Researcher: The target is the POTRA domain of outer membrane protein assembly factor BamA from Haemophilus influenzae.

Target sequence: FVAKDIRVDGVQGDLEQQIRASLPVRAGQRVTDNDVANIVRSLFVSGRFDDVKAHQEGDVLVVSVVAK

Starting antibody Fv, numbered sequentially along each chain: VH: QVQLQQSGPRLVRPSQTLSLTCAISGDSISNKRVAWSWIRQSPSRGLEWLGRTIYMDGGSNEYAVSVKSRITVNPDTSRNQFTLQLNSVTPEDTALYYCARRNYRGDLDYFDYWGQGTLVTVSS VL: QSALTQPASVSGSPGQSITISCTGTSSDGINWDQITWYQQHPDKAPKVLLYYFNKRPSGVSSRFSGSKSGNTASLTISGLQAEDQADYHCSSITLMGAQVFGGGTKLTVL

Predicted structure:
Amino acid sequence: FVAKDIRVDGVQGDLEQQIRASLPVRAGQRVTDNDVANIVRSLFVSGRFDDVKAHQEGDVLVVSVVAK
Amino acid sequence: QVQLQQSGPRLVRPSQTLSLTCAISGDSISNKRVAWSWIRQSPSRGLEWLGRTIYMDGGSNEYAVSVKSRITVNPDTSRNQFTLQLNSVTPEDTALYYCARRNYRGDLDYFDYWGQGTLVTVSS
Amino acid sequence: QSALTQPASVSGSPGQSITISCTGTSSDGINWDQITWYQQHPDKAPKVLLYYFNKRPSGVSSRFSGSKSGNTASLTISGLQAEDQADYHCSSITLMGAQVFGGGTKLTVL
Repeated sequence: FVAKDIRVDGVQGDLEQQIRASLPVRAGQRVTDNDVANIVRSLFVSGRFDDVKAHQEGDVLVVSVVAK
Repeated sequence: QVQLQQSGPRLVRPSQTLSLTCAISGDSISNKRVAWSWIRQSPSRGLEWLGRTIYMDGGSNEYAVSVKSRITVNPDTSRNQFTLQLNSVTPEDTALYYCARRNYRGDLDYFDYWGQGTLVTVSS
Repeated sequence: QSALTQPASVSGSPGQSITISCTGTSSDGINWDQITWYQQHPDKAPKVLLYYFNKRPSGVSSRFSGSKSGNTASLTISGLQAEDQADYHCSSITLMGAQVFGGGTKLTVL
């Protein structure tokens, strides 16, 4: 799908912005299921999060994290 | 005791593919708590992480941007090993190559086991 | 060029303290809390000394300590001994799981 926006939940401030800036996809781009799976795995392997999930809400990609 | 045993050719010609193998004993390539990585070392660039594979929902790979277009890391569950394949090599790829395990799920998140190293020369 | 900069070499005499720096920039995406230090003797693979910038794994001497401030992490070796002569590497990880290493520092014990 084409993601009109990308939202990061579960953290705020500088970490939320750093995650958004690090993602391999941007608002307005086509996002595949493989892109979403890769984002989740890469964030999880970063070692910063106890849990990482992603889902689509309408035209918005939502990435949800639980900090360690 | 976890041990990583490397094998592969030590001389590769330019434009060919470099292939190395890391055999694992004392752990499983399917261990969900670790990442299996390739790291190389040269005098000009020091230690350079190349990429890794993890066993998560059928596997997942990540590669360094500098080699992403040329690299593949392949897990082999039947032989309990993983391989590095680096295509289209140049003399700039001459380095000491290591495989290593990273314990990314625990508090002890660092490369805790390394292979013995393989010095690969890329030369005509 | 590595995103993490270390001095190429440092030296000290037995019994002294020395410090090795690891410096980056805010634009490099470095997680300074996850800085890891490795010691590497000649012809050997690196071995972890510190992780999470100042934590020692079991079996690592308390002579090795770490600190961080701003865009710099530091490894301090107190009570310098001959066997500390080695290469020292700093490392961190990015939010997307890529590893970054410093250029390495050769420590000479005089």

Modeller: All structures and binding outcomes here are computed predictions, not measurements.

Researcher: The first trial is light L95→I, in CDR-L3. What happens?

Modeller: The leucine lies against target Q18, I19, S22, R48 and F49. Isoleucine is predicted to bind slightly better, so this variant becomes the running best. It keeps those contacts except F49. Its shape may suit the patch, but the contacts don't explain the gain.

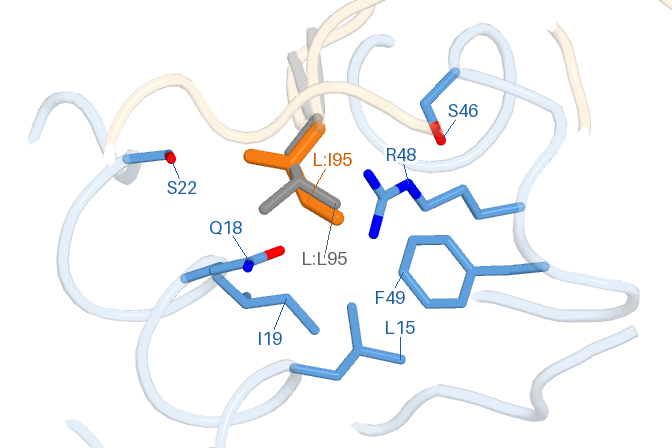
Light L95→I, with the old side chain gray, the new one orange and target residues, including Q18, I19, S22 and R48, blue. Each close-up shows one of several predicted models, with close polar atoms joined by dashes; some don't hold up in repeat predictions, and the text doesn't count them.

Researcher: What about light I93→L, I95→L and M96→L together?

Modeller: Light I93 touches target S46, light I95 occupies the patch just described, and light M96 meets target S22, S42 and L43. The variant is predicted to bind far worse and is dropped. It has no reliable modelled placement. The loop may need particular shapes as well as hydrophobicity, though no single mutation can be blamed.

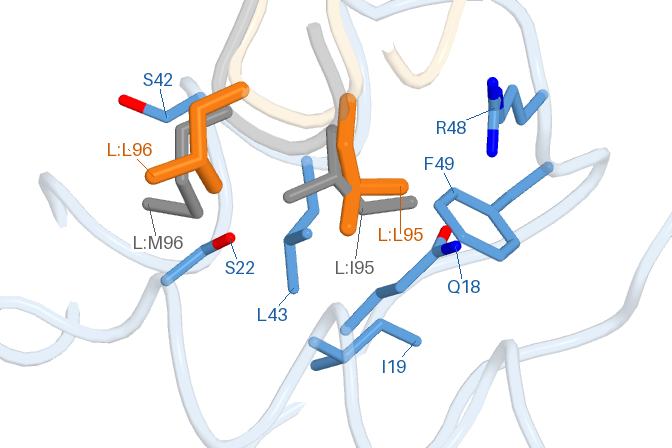
Light I95→L and M96→L beside target Q18, I19, S22, S42 and L43.

Researcher: And light I95→F with M96→L?

Modeller: The old pair spans target Q18, I19, S22, S42, L43 and R48. The mutations are expected to reduce affinity, so the running best stands. Phenylalanine additionally reaches target L15, while leucine loses S22. New hydrogen bonds to target G47 and R48 elsewhere apparently don't compensate, and either mutation could be responsible.

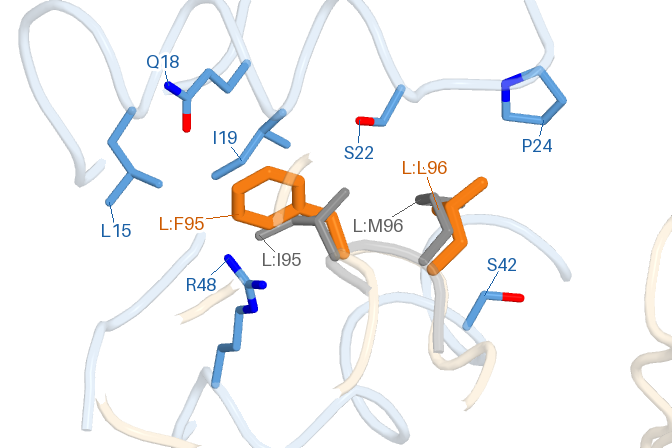
Light I95→F and M96→L with target L15, Q18, I19, S22 and S42.

Researcher: What does light M96→L do alone?

Modeller: Methionine rests on target S22, S42 and L43. Leucine is predicted to bind slightly worse and isn't kept. It touches the same residues, but among other shifts, heavy S60 loses target R41 and heavy R105 loses target F44. The flexible, unbranched methionine may settle more easily between these helices.

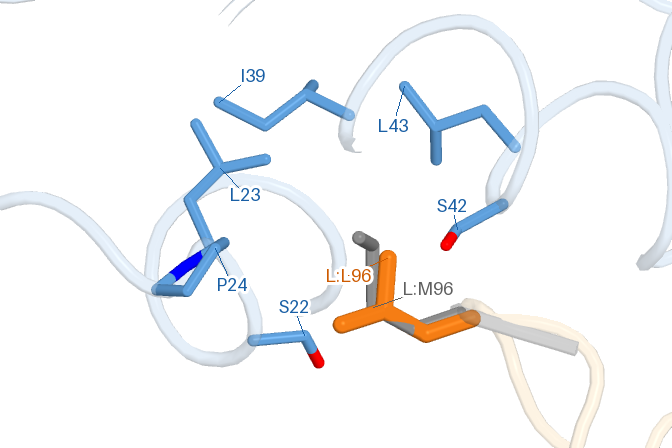
Light M96→L among target S22, I39, S42 and L43.

Researcher: Next door, how does light G97→T fare?

Modeller: Glycine only grazes target S42 and S46. Threonine is expected to reduce affinity sharply, and glycine stays. The complex is too uncertain to read contacts from. Perhaps a side chain that branches near the backbone is too bulky this close to the target helix, or distorts the loop.

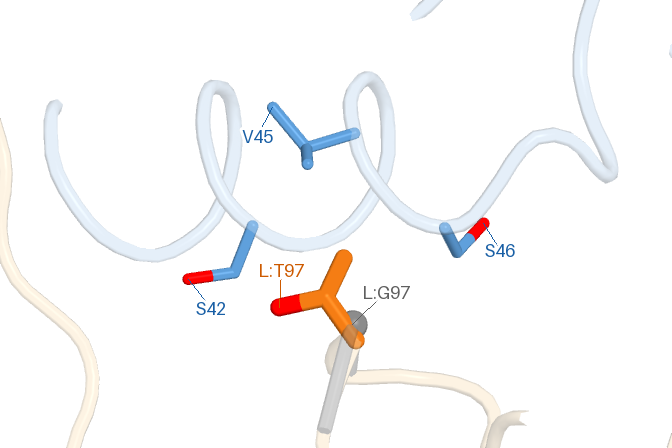
Light G97→T facing target S42, V45 and S46.

Researcher: The next trial combines heavy Y55→M and S60→G in CDR-H2 with heavy D109→R in CDR-H3. What is predicted?

Modeller: Heavy S60 touches target R41, while the other two have no consistent contact. The combination is predicted to bind better, and all three carry forward. Heavy M55 makes no lasting contact, heavy G60 just brushes target R41, and heavy R109 sits near target K68, normally an unfavorable pairing of charges.

Several heavy contacts with target V45 disappear. Meanwhile, the light S26 backbone gains a hydrogen bond to target Q18, and light N31 and Q34 bond to the target S46 backbone. A shift toward the light chain may explain the benefit, but no mutation can be singled out.

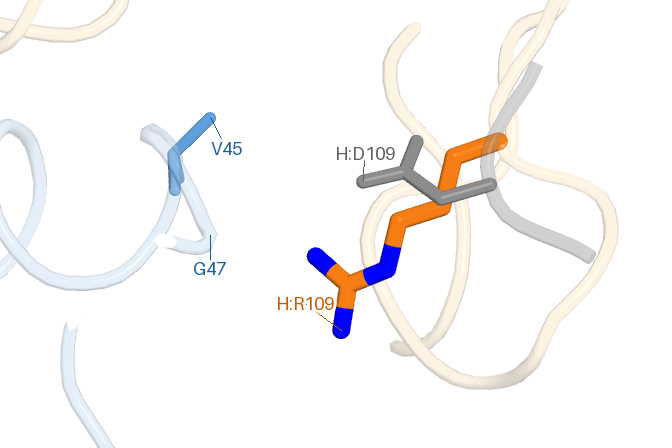
Heavy D109→R near target V45 and G47.

Researcher: In this background, what about reverting with light I95→L?

Modeller: Isoleucine now contacts target I19 and F49. Predicted affinity is essentially unchanged, so the running best keeps isoleucine. Leucine adds target L15, Q18 and R48, but heavy M56 and Y104 lose target F44. The position seems to accept either isomer, and a longer contact list need not mean a better design.

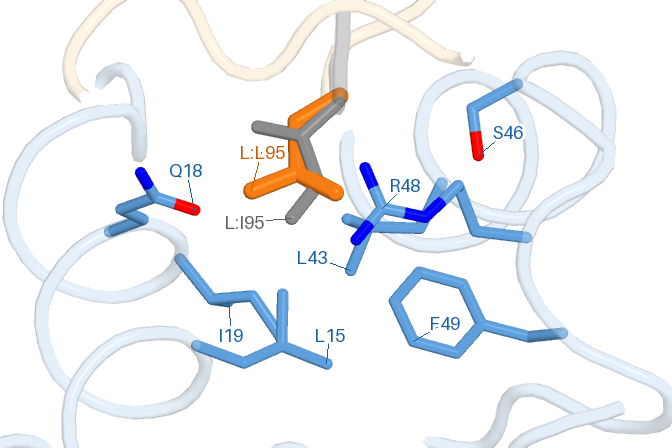
Light I95→L against target L15, Q18, I19, R48 and F49.

Researcher: How about heavy D57→E?

Modeller: This CDR-H2 aspartate has no persistent target contact in the running best. Glutamate is predicted to bind worse and is set aside. It finds no steady partner either, and despite some gains elsewhere, heavy Y104 comes away from target F44 and V45. With charge unchanged, the extra length may disturb the fit indirectly.

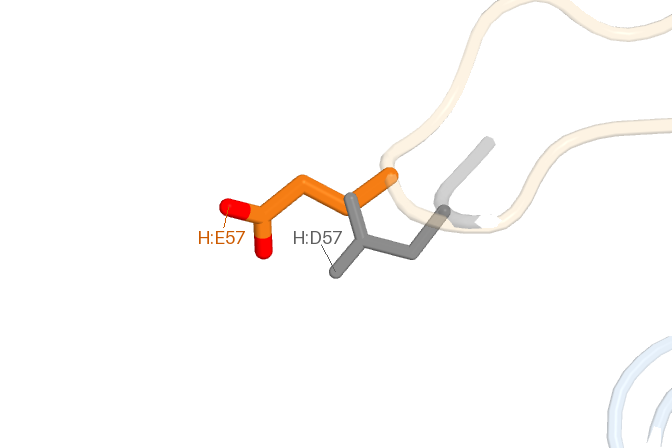
Heavy D57→E, with no target residue near enough to draw.

Researcher: What happens with heavy G60→F?

Modeller: Glycine hardly reaches target R41. This mutation is expected to enhance affinity and joins the running best. The ring lies against target N38, R41 and S42, heavy D57 forms a salt bridge with target R41, and heavy I54 regains target V45. Phenylalanine probably covers helix surface that glycine leaves open, and may help position the arginine for that bridge.

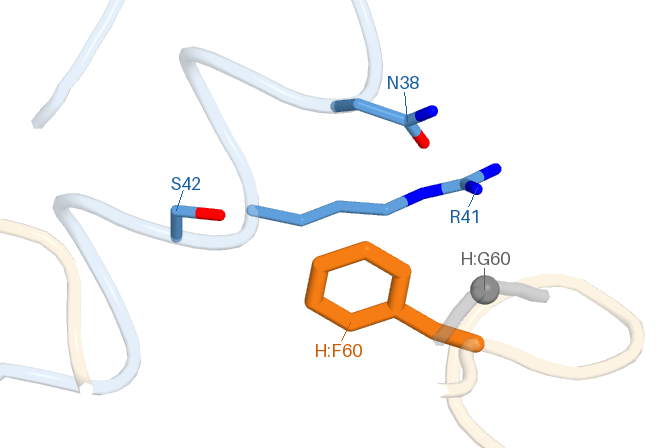
Heavy G60→F alongside target N38, R41 and S42.

Researcher: And heavy R105→Y together with light G97→S?

Modeller: The arginine leans on target F44, and the glycine skims target S42 and S46. The pair is predicted to bind better, so both are retained. Tyrosine keeps the F44 contact, while serine sits against target S42 and V45. An aromatic partner may suit F44, and serine may fit where branched threonine doesn't, but their contributions aren't separated.

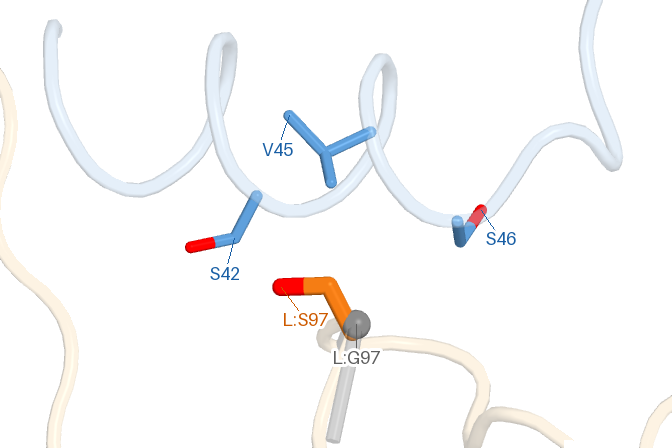
Light G97→S beside target S42, V45 and S46.

Researcher: What follows from light N31→Y, in CDR-L1, plus light S97→A?

Modeller: Asparagine contacts target R48, and serine contacts target S42 and V45. Together the mutations are expected to enhance affinity, giving a new running best. Tyrosine stays on R48, alanine adds target S46 to serine's contacts, and light I95 picks up target S22. A ring could offer arginine a broader surface, and a methyl could fit without burying a hydroxyl. Either or both may matter.

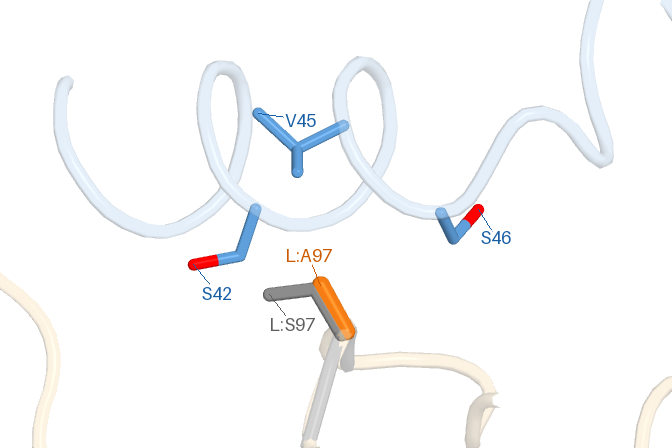
Light S97→A with target S42, V45 and S46.

Researcher: Heavy F60→D puts a negative charge near target R41. How does that fare?

Modeller: Phenylalanine covers target N38, R41 and S42. Aspartate is predicted to bind far worse, so the ring stays. The new residue does form a salt bridge with R41, but gives up N38 and S42. Heavy D57 loses its own bridge, heavy M56 loses target R41, and heavy Y104 loses target F44. The design appears to exchange one salt bridge for another while sacrificing packing.

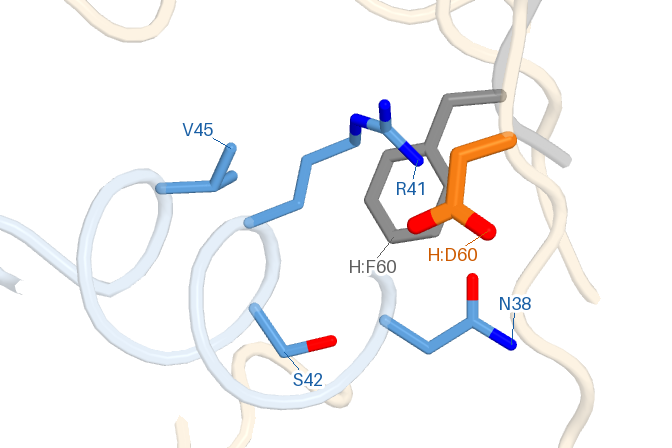
Heavy F60→D near target N38, R41, S42 and V45.

Researcher: What about light Y31→N with I93→L?

Modeller: Tyrosine rests against target R48, and isoleucine against target S46. These mutations are expected to reduce affinity, and neither is kept. Both contacts survive, and asparagine hydrogen-bonds to the S46 backbone, while light Q34 moves its bond from there to target G47. The cost may come from losing the ring, changing the branching, or both.

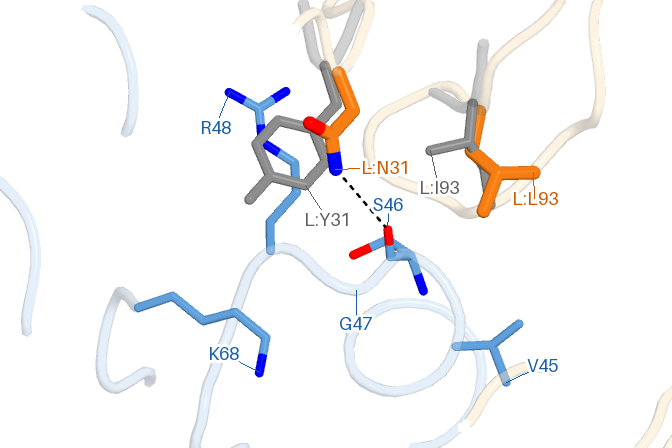
Light Y31→N and I93→L around target S46, G47 and R48.

Researcher: And light M96→L with A97→G?

Modeller: Methionine contacts target S22, I39, S42 and L43, and alanine contacts target S42, V45 and S46. This variant is predicted to bind much worse and is discarded. Leucine trades target I39 for L23, and glycine leaves only glancing contact. Since the leucine mutation alone costs little in an earlier background, losing alanine's methyl may matter more, although this trial doesn't isolate it.

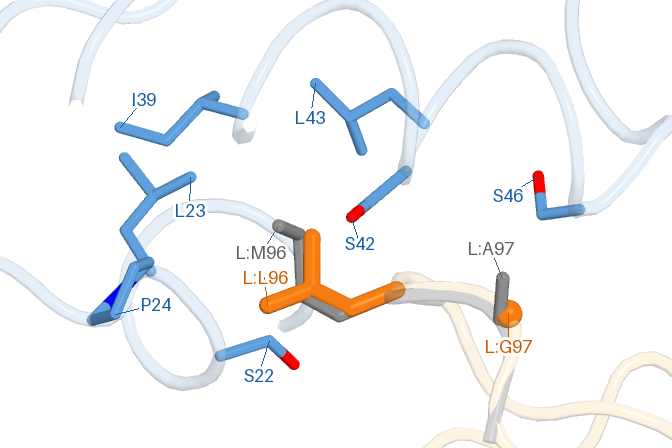
Light M96→L and A97→G among target S22, L23, I39, S42, L43 and S46.

Researcher: Which design is best overall?

Modeller: The one carrying heavy Y55→M, S60→F, R105→Y and D109→R with light N31→Y, L95→I and G97→A. It is predicted to bind far better than the start, with a confidently modelled interface.

Its sequence: VH: QVQLQQSGPRLVRPSQTLSLTCAISGDSISNKRVAWSWIRQSPSRGLEWLGRTIMMDGGFNEYAVSVKSRITVNPDTSRNQFTLQLNSVTPEDTALYYCARRNYYGDLRYFDYWGQGTLVTVSS VL: QSALTQPASVSGSPGQSITISCTGTSSDGIYWDQITWYQQHPDKAPKVLLYYFNKRPSGVSSRFSGSKSGNTASLTISGLQAEDQADYHCSSITIMAAQVFGGGTKLTVL

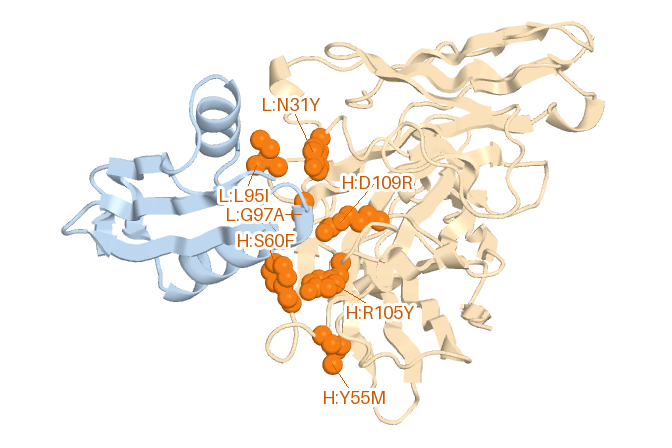
The whole final complex, with the target pale blue, the binder pale orange and side chains that differ from the start as orange spheres.

Researcher: So what does this target want from a binder?

Modeller: The predictions favor close packing along the target helix from N38 to S46. On the heavy chain, that means an aromatic ring at 60 over target R41, aspartate at 57 supplying the salt bridge, and I54, M56, Y104 and Y105 around target F44 and V45.

On the light chain, they favor isoleucine or leucine at 95 against target I19, flexible methionine at 96 between the helices, and a small, unbranched side chain such as alanine at 97. Support for that alanine, light I93 on target S46, light Y31 on target R48 and heavy Y105 comes only from combined mutations.

They argue against threonine at light 97, stripping that position back to glycine, installing leucines together at light 93, 95 and 96, lengthening heavy D57 to glutamate, and trading the heavy F60 ring for aspartate.